User: My target is the retrovirus-related Pol polyprotein from transposon TNT 1-94, from Homburgvirus, possibly just one domain of it.

Target sequence: MQENNLSLVVRKLHDDIEDLETRILGLTGIVEEDTIQELLELLAPVYEAEIFIRGYAAKDLDNHVK

Starting nanobody: EVQLVESGGGLVQPGGSLTLSCAASGFTVSDNVMAWYRQAPGKKRELVAFIRSGDRTEYMDSVKGRFTISRDNAKNSVYLQMNSLRAEDTAVYYCAALIRPEVRLSWGQGTLVTVSS

Folding the sequences together gives this model.
């Protein structure tokens, strides 16, 4: 049951995404600002993966086919 | 619409203190990475501090121990408490937010801090 491993993975994923965001922001002054924005935009598929996993968990729980 | 409005800048003597405020609208500050940046004339913009989920904070070495970033979720605002100010802290200070899902760093208009005798 179940709050459980999938919920914990989703929380960890959120923390890991924020780790990446802040490491990229920490490149300020080291690389150009346009490069920082380009790196941030490379996170878009990671956000899509997070949304997918949350939606998968919600569908699985909401599946009335019981 | 995302908006960030900084305030609280001004003229202060070395060793003094100042609190900067950033009022946010169009998104929730507690849900996003928030940051303060600064830019002195003729210099590159630099990261001063950020705050993220769970009120976790980090500071660049040049301000560590002197500046504190914080937020007030009820007012949807972020603050920078600046203590022990030095002439080299003179800059325009910008509030910034990393907005999801757009993955875009959004900026305010800036507020000038001048540290001078």
């Amino acid at each position: 049951m179940q709050e459980n491993n999938l919920s914990l993975v989703v929380r960890k994923l959120h923390d890991d995404i924020e780790d990446l965001e802040t490491r990229i922001l920490g490149l300020t002054g080291i690389v150009e600002e346009d490069t920082i924005q380009e790196l941030l935009e490379l996170l878009a598929p990671v956000y899509e993966a997070e949304i997918f996993i949350r939606g998968y968990a919600a569908k699985d729980l909401d599946n009335h086919v019981k | 619409e995302v908006q960030l409005v900084e305030s609280g800048g001004g003229l202060v003597q070395p060793g003094g203190s100042l609190t900067l405020s950033c009022a946010a609208s169009g998104f929730t500050v507690s849900d996003n990475v928030m940051a303060w940046y600064r830019q002195a004339p003729g210099k590159k913009r630099e990261l001063v501090a950020f705050i993220r989920s769970g009120d976790r904070t980090e500071y660049m070495d040049s301000v560590k121990g002197r500046f504190t970033i914080s937020r007030d979720n009820a007012k949807n605002s972020v603050y920078l408490q600046m203590n022990s100010l030095r002439a080299e802290d003179t800059a325009v200070y910008y509030c910034a937010a990393l907005i999801r899902p757009e993955v875009r760093l959004s900026w305010g208009q800036g507020t000038l801090v001048t540290v001078s005798s």

Where does the nanobody sit?

Expert: It covers a mostly helical surface, where acidic target residues such as D15, E18, D19 and E21 lie alongside L25, L40 and Y47. All structures and binding effects here are predictions from computed models, not measurements. Mutations always refer to the binder, and numbering is sequential along each chain.

User: What does L98Y+R100W+V103Y+R104N do to the starting design?

Expert: All four sit in CDR3. L98 rests against target E21 and L40, while R100 forms salt bridges with E21 and E50 and touches Y47. V103 meets target L40, E41 and Y47, its backbone hydrogen-bonding to Q37, which R104 only grazes. The step is a large predicted loss. No reliable pose emerges, though three new aromatic rings may crowd the loop.

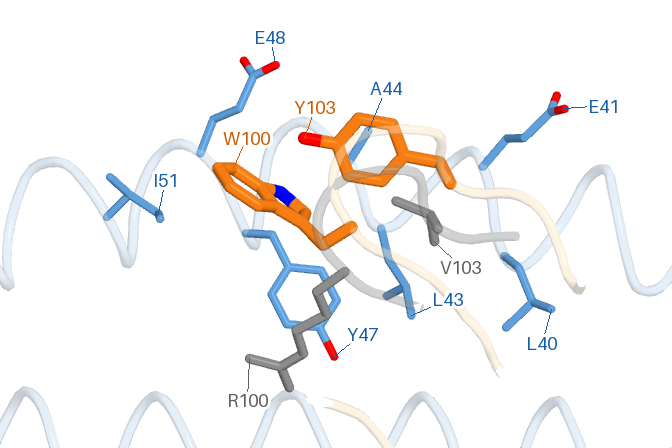
R100W and V103Y near target L40, A44 and Y47, with old side chains gray, new ones orange and target residues blue. In every panel, a dashed line is a polar contact in that particular model; the discussion ignores those that don't recur across predictions.

User: How about V33H+R52W?

Expert: V33 in CDR1 touches target E21 and T22. R52 in CDR2 pairs with target E18 and D19 and hydrogen-bonds to the D15 backbone. This ranks far worse, and its placement is uncertain. Removing a positive charge from an acidic patch is a plausible cause, but either mutation could be responsible.

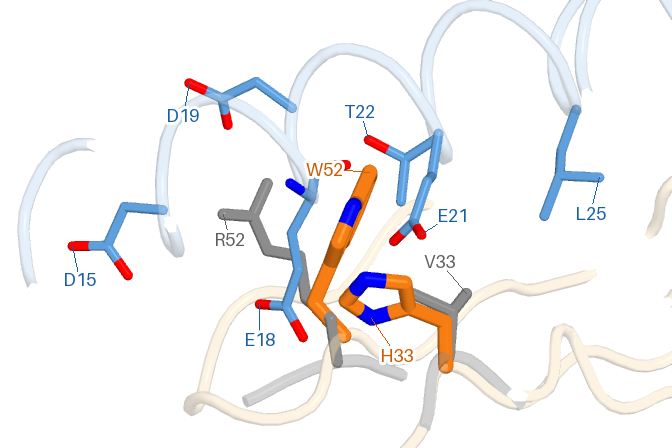
R52W and V33H, laid onto the earlier pose, near target E18, D19 and T22.

User: And R52Y+S53E+L98W+P101I?

Expert: Besides R52 and L98, this replaces S53 in CDR2, which hydrogen-bonds to target H14 and E18, and P101 in CDR3, which brushes Y47. It is predicted to impair binding. Without a dependable pose, repulsion between the new glutamate and target E18 is only a guess.

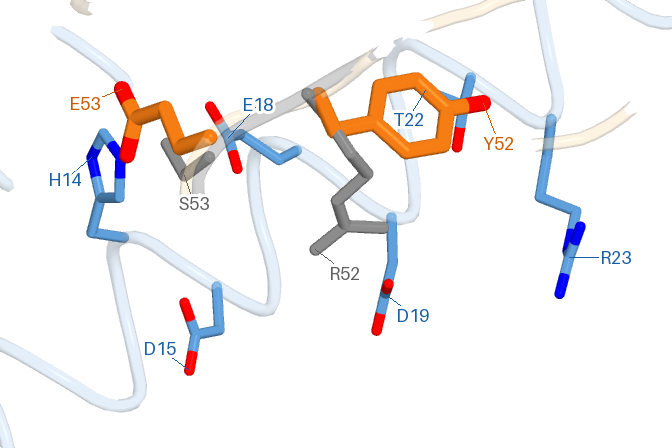
R52Y and S53E, laid onto the earlier pose, near target H14, E18 and D19.

User: What about V103A alone?

Expert: This trims the valine lying against target L40, E41 and Y47. It ranks better and becomes the current lead. A103 keeps the backbone hydrogen bond to target Q37 and the contact with Y47, while letting go of L40 and E41. A smaller side chain may let the loop settle more comfortably.

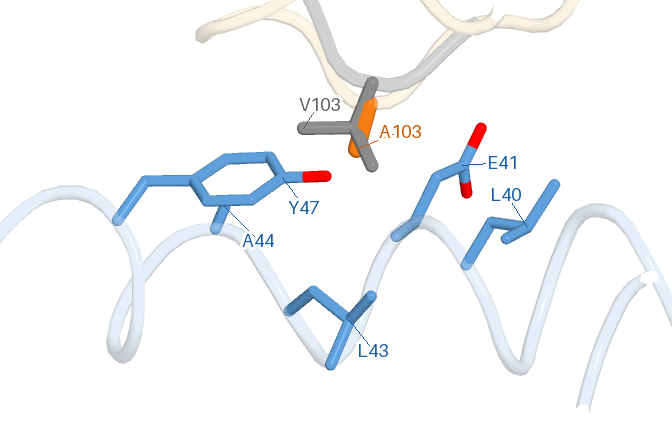
V103A beside target L40, E41, A44 and Y47.

User: From that lead, what does R52Y+P101Y do?

Expert: Here R52 forms salt bridges with target D15, E18 and D19, and P101 skims A44 and Y47. The pair is a predicted loss. Y52 hydrogen-bonds to target T22 and R23, while Y101 lies against Y47 and I51 and hydrogen-bonds to E50. These additions apparently fail to repay the lost charge pairing.

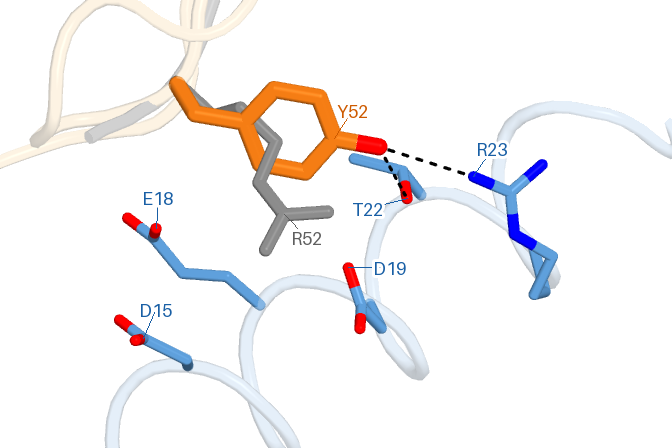
R52Y among target E18, D19, T22 and R23.

User: And L98Y by itself?

Expert: The leucine touches target E21 and L40. With tyrosine there, the design ranks far worse than the current lead and has no trustworthy pose. The space between these target residues may be too tight for a ring.

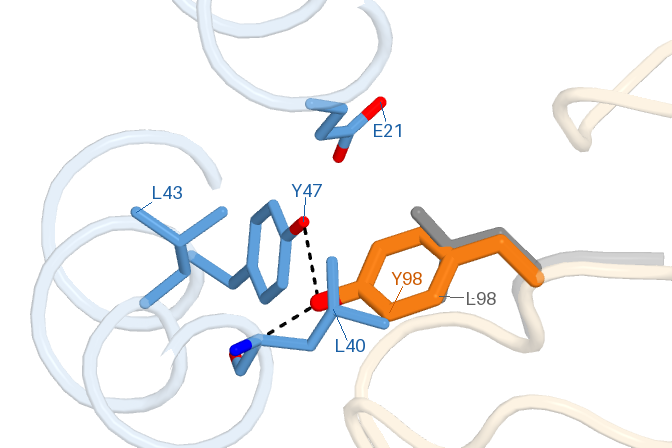
L98Y near target E21, L40 and Y47.

User: What happens with N32Y+V33I?

Expert: In CDR1, N32 has no lasting target contact, while V33 meets target E18, E21 and T22. Predicted binding is about the same, so the lead stays. Y32 also finds no steady partner, and I33 retains only E21, suggesting some tolerance in this region.

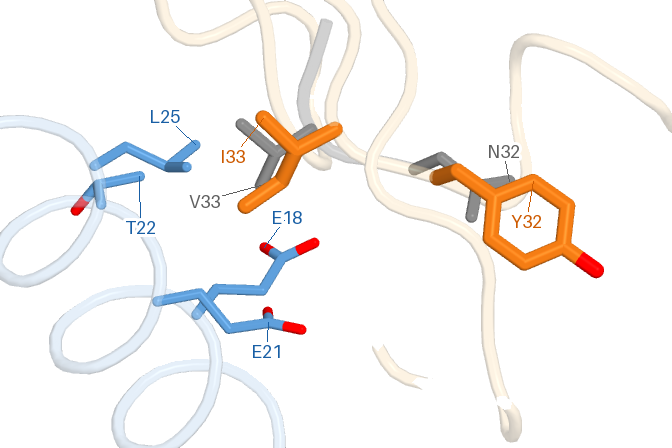
V33I and N32Y with target E18, E21 and T22.

User: How does F50T+R56H fare?

Expert: Both are in CDR2, where F50 leans on target T22 and R56 forms salt bridges with D15 and D19. It ranks roughly level and is not kept. T50 hardly reaches T22, H56 has no steady contact, and binder R52 and R100 lose some polar contacts. These losses do not explain the unchanged ranking.

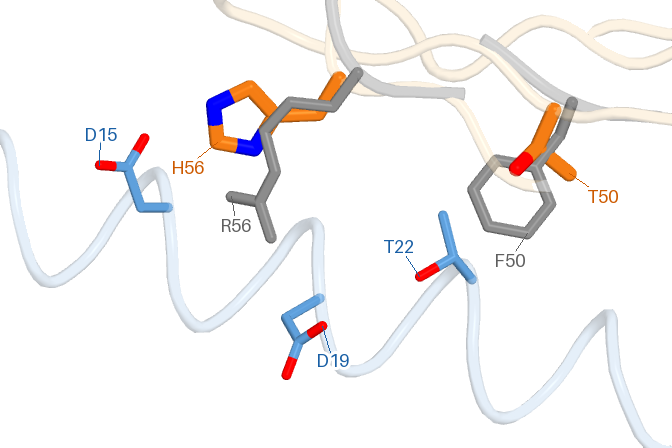
R56H and F50T with target D15, D19 and T22.

User: And R56K?

Expert: This swaps the arginine paired with target D15 and D19 for another positive residue. The prediction hardly moves, and the lead keeps arginine. K56 pairs only with D15. Together with the histidine variant, this suggests that the salt bridges at position 56 are dispensable.

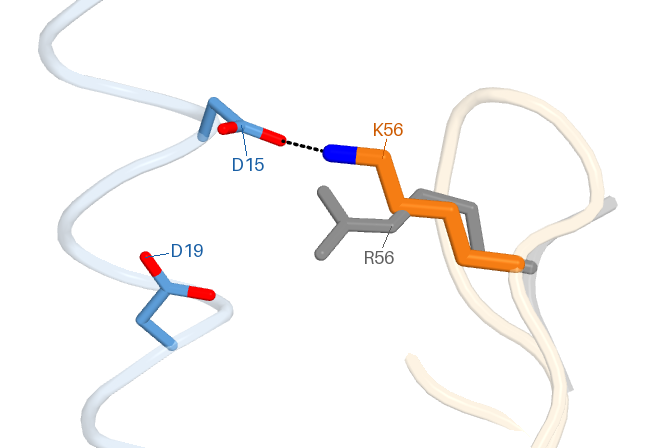
R56K beside target D15 and D19.

User: What about L98N+R100M?

Expert: L98 touches target E21 and L40. R100 pairs with target E21 and E50, hydrogen-bonds to H14 and rests on Y47. The step is predicted to impair binding. N98 keeps its neighbours and adds a hydrogen bond to E21, and M100 lies against target L43, A44 and Y47. Losing arginine's salt bridges may outweigh that, although neither mutation is isolated and contacts also shift elsewhere.

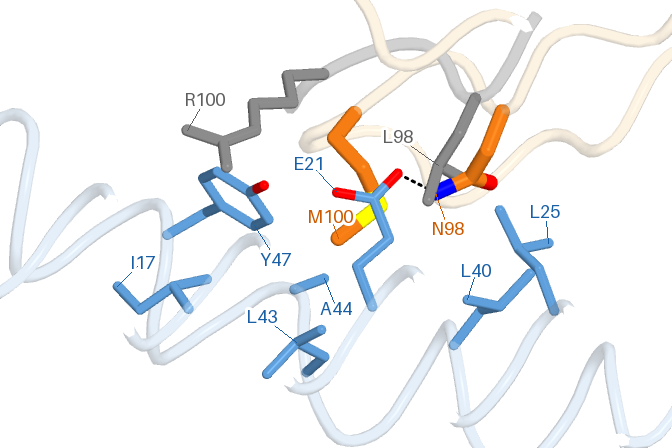
R100M and L98N near target E21, L40, A44 and Y47.

User: What does N32S+P101E do?

Expert: N32 has no stable partner, and P101 only grazes target A44 and Y47. This is a predicted gain, and both join V103A in the current lead. Neither new residue steadily contacts the target, but binder L98 now reaches target L25, and binder R100 reaches target I17. The benefit may be indirect, through a change in loop shape.

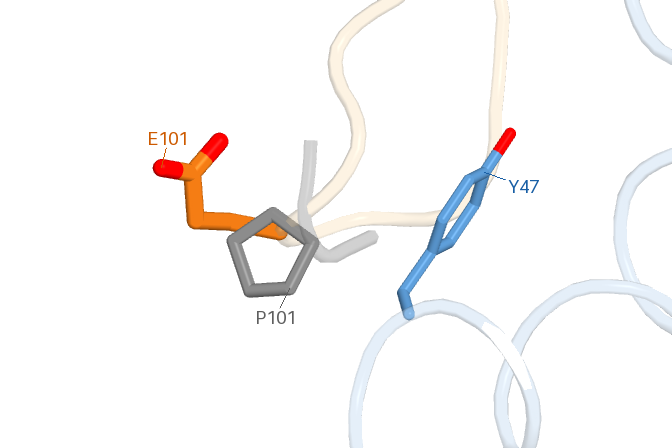
P101E near target Y47.

User: How does R52Y do on its own?

Expert: In this lead, R52 pairs with target E18 and D19 and hydrogen-bonds to the D15 backbone. Replacing it brings a large predicted loss. Y52 touches E18 and hydrogen-bonds to T22, but the salt bridges vanish, and binder L47 loses target L25. This single mutation is the clearest sign that the acidic patch favors arginine over a neutral ring.

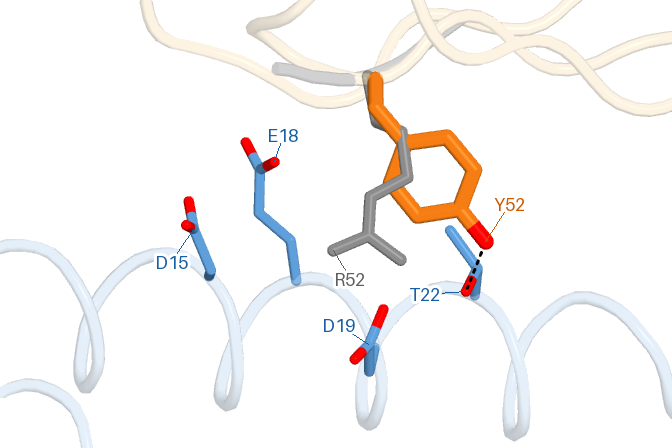
R52Y with target D15, E18, D19 and T22.

User: And R52K+L98D?

Expert: R52 holds that same acidic patch, and L98 sits against target E21, L25 and L40. The combination ranks far worse. K52 keeps a salt bridge only with D19 and loses the backbone hydrogen bond, while D98 puts a negative charge next to E21. Both could hurt, so lysine cannot be judged separately.

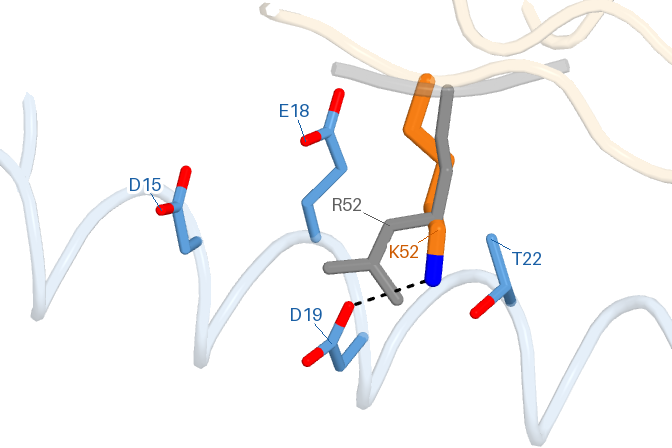
R52K with target D15, E18, D19 and T22.

User: What comes of R56A+L98F+R100S+A103F?

Expert: R56 now only brushes target D19, and L98 touches E21, L25 and L40. R100 engages target H14, I17, E21, Y47 and E50, and A103 meets Q37 and Y47. The step is predicted to impair binding greatly, with no credible pose. Added bulk at 98 and 103 and the loss of R100 are all plausible causes.

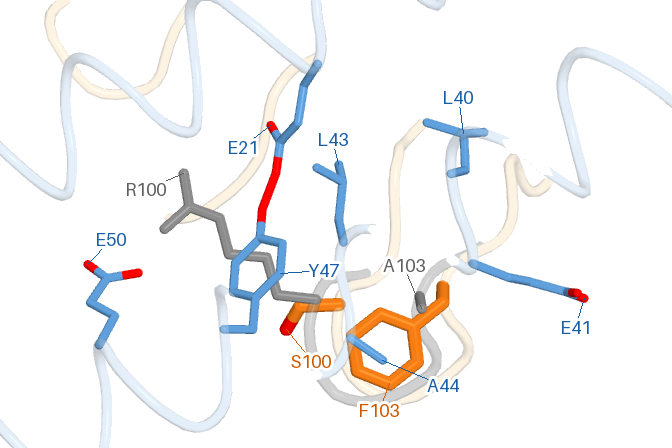
A103F and R100S near target E21, L40, Y47 and E50.

User: What about V33Y+S53D+R100H+L105F?

Expert: V33 touches target E18 and T22, S53 hydrogen-bonds to H14 and E18, R100 has the network just described, and L105 in CDR3 rests on target L25. This ranks far worse. The model cannot place it reliably, but larger rings, an acid near E18 and lost salt bridges could each contribute.

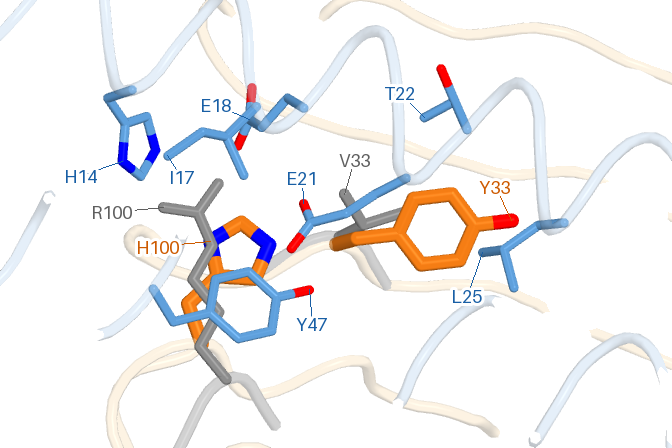
R100H and V33Y, laid onto the earlier pose, near target H14, E21, T22 and Y47.

User: And M34T+F50Y+E58N+L98V?

Expert: M34 in CDR1 and E58 in CDR2 lack steady target contacts. F50 touches target T22, and L98 meets E21, L25 and L40. The step is predicted to improve binding and becomes the current lead. Y50 keeps T22, and V98 keeps E21 and L25 but releases L40. Binder D31 gains a backbone hydrogen bond to target H14, R100 presses against H14, and A103 reaches target A44. The smaller valine may allow closer seating, but no single mutation can take the credit.

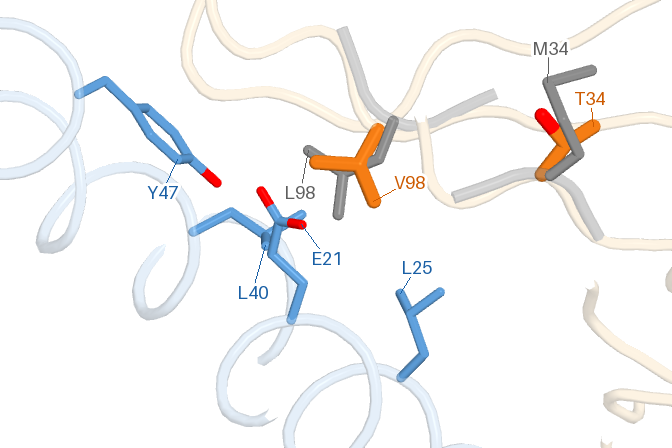
L98V and M34T with target E21, L25 and L40.

User: Which design ranks best overall?

Expert: The one carrying N32S+M34T+F50Y+E58N+L98V+P101E+V103A. It ranks far better than the start, and its predicted interface is moderately confident.

Final sequence: EVQLVESGGGLVQPGGSLTLSCAASGFTVSDSVTAWYRQAPGKKRELVAYIRSGDRTNYMDSVKGRFTISRDNAKNSVYLQMNSLRAEDTAVYYCAAVIREEARLSWGQGTLVTVSS

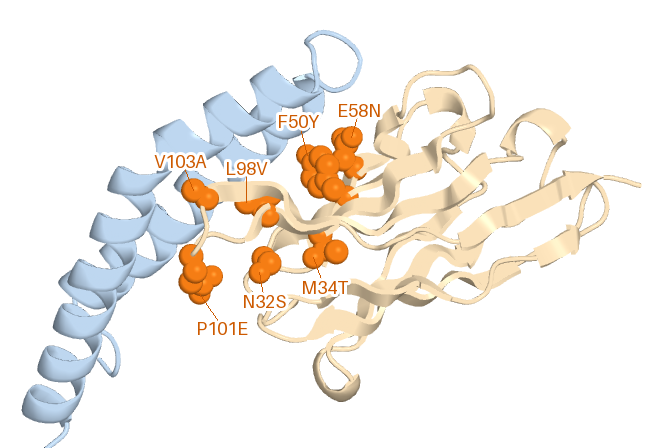
The whole final complex, with the target pale blue, the binder pale orange and side chains that differ from the start as orange spheres.

User: What does this target want from a binder?

Expert: The predictions favor arginines facing its acidic patches: binder R52 against target D15, E18 and D19, and binder R100 against E21 and E50. The evidence is firmer for R52, since R100 only ever changes alongside other residues. Not every salt bridge matters equally, as position 56 accepts substitutes with little predicted effect.

In CDR3, they favor compact nonpolar side chains: valine or leucine at 98, and alanine at 103, whose backbone bonds to target Q37. The best design also keeps a small hydrogen-bonding S53 by target H14 and E18, V33 and Y50 on target T22, and L105 on target L25.

They disfavor tyrosine at 52 or 98, each a large predicted loss alone. Combinations that put rings at 33, 98 or 103, or acids at 53 or 98, also rank worse. Overall, the predictions favor keeping the two central arginines and fitting small side chains around them.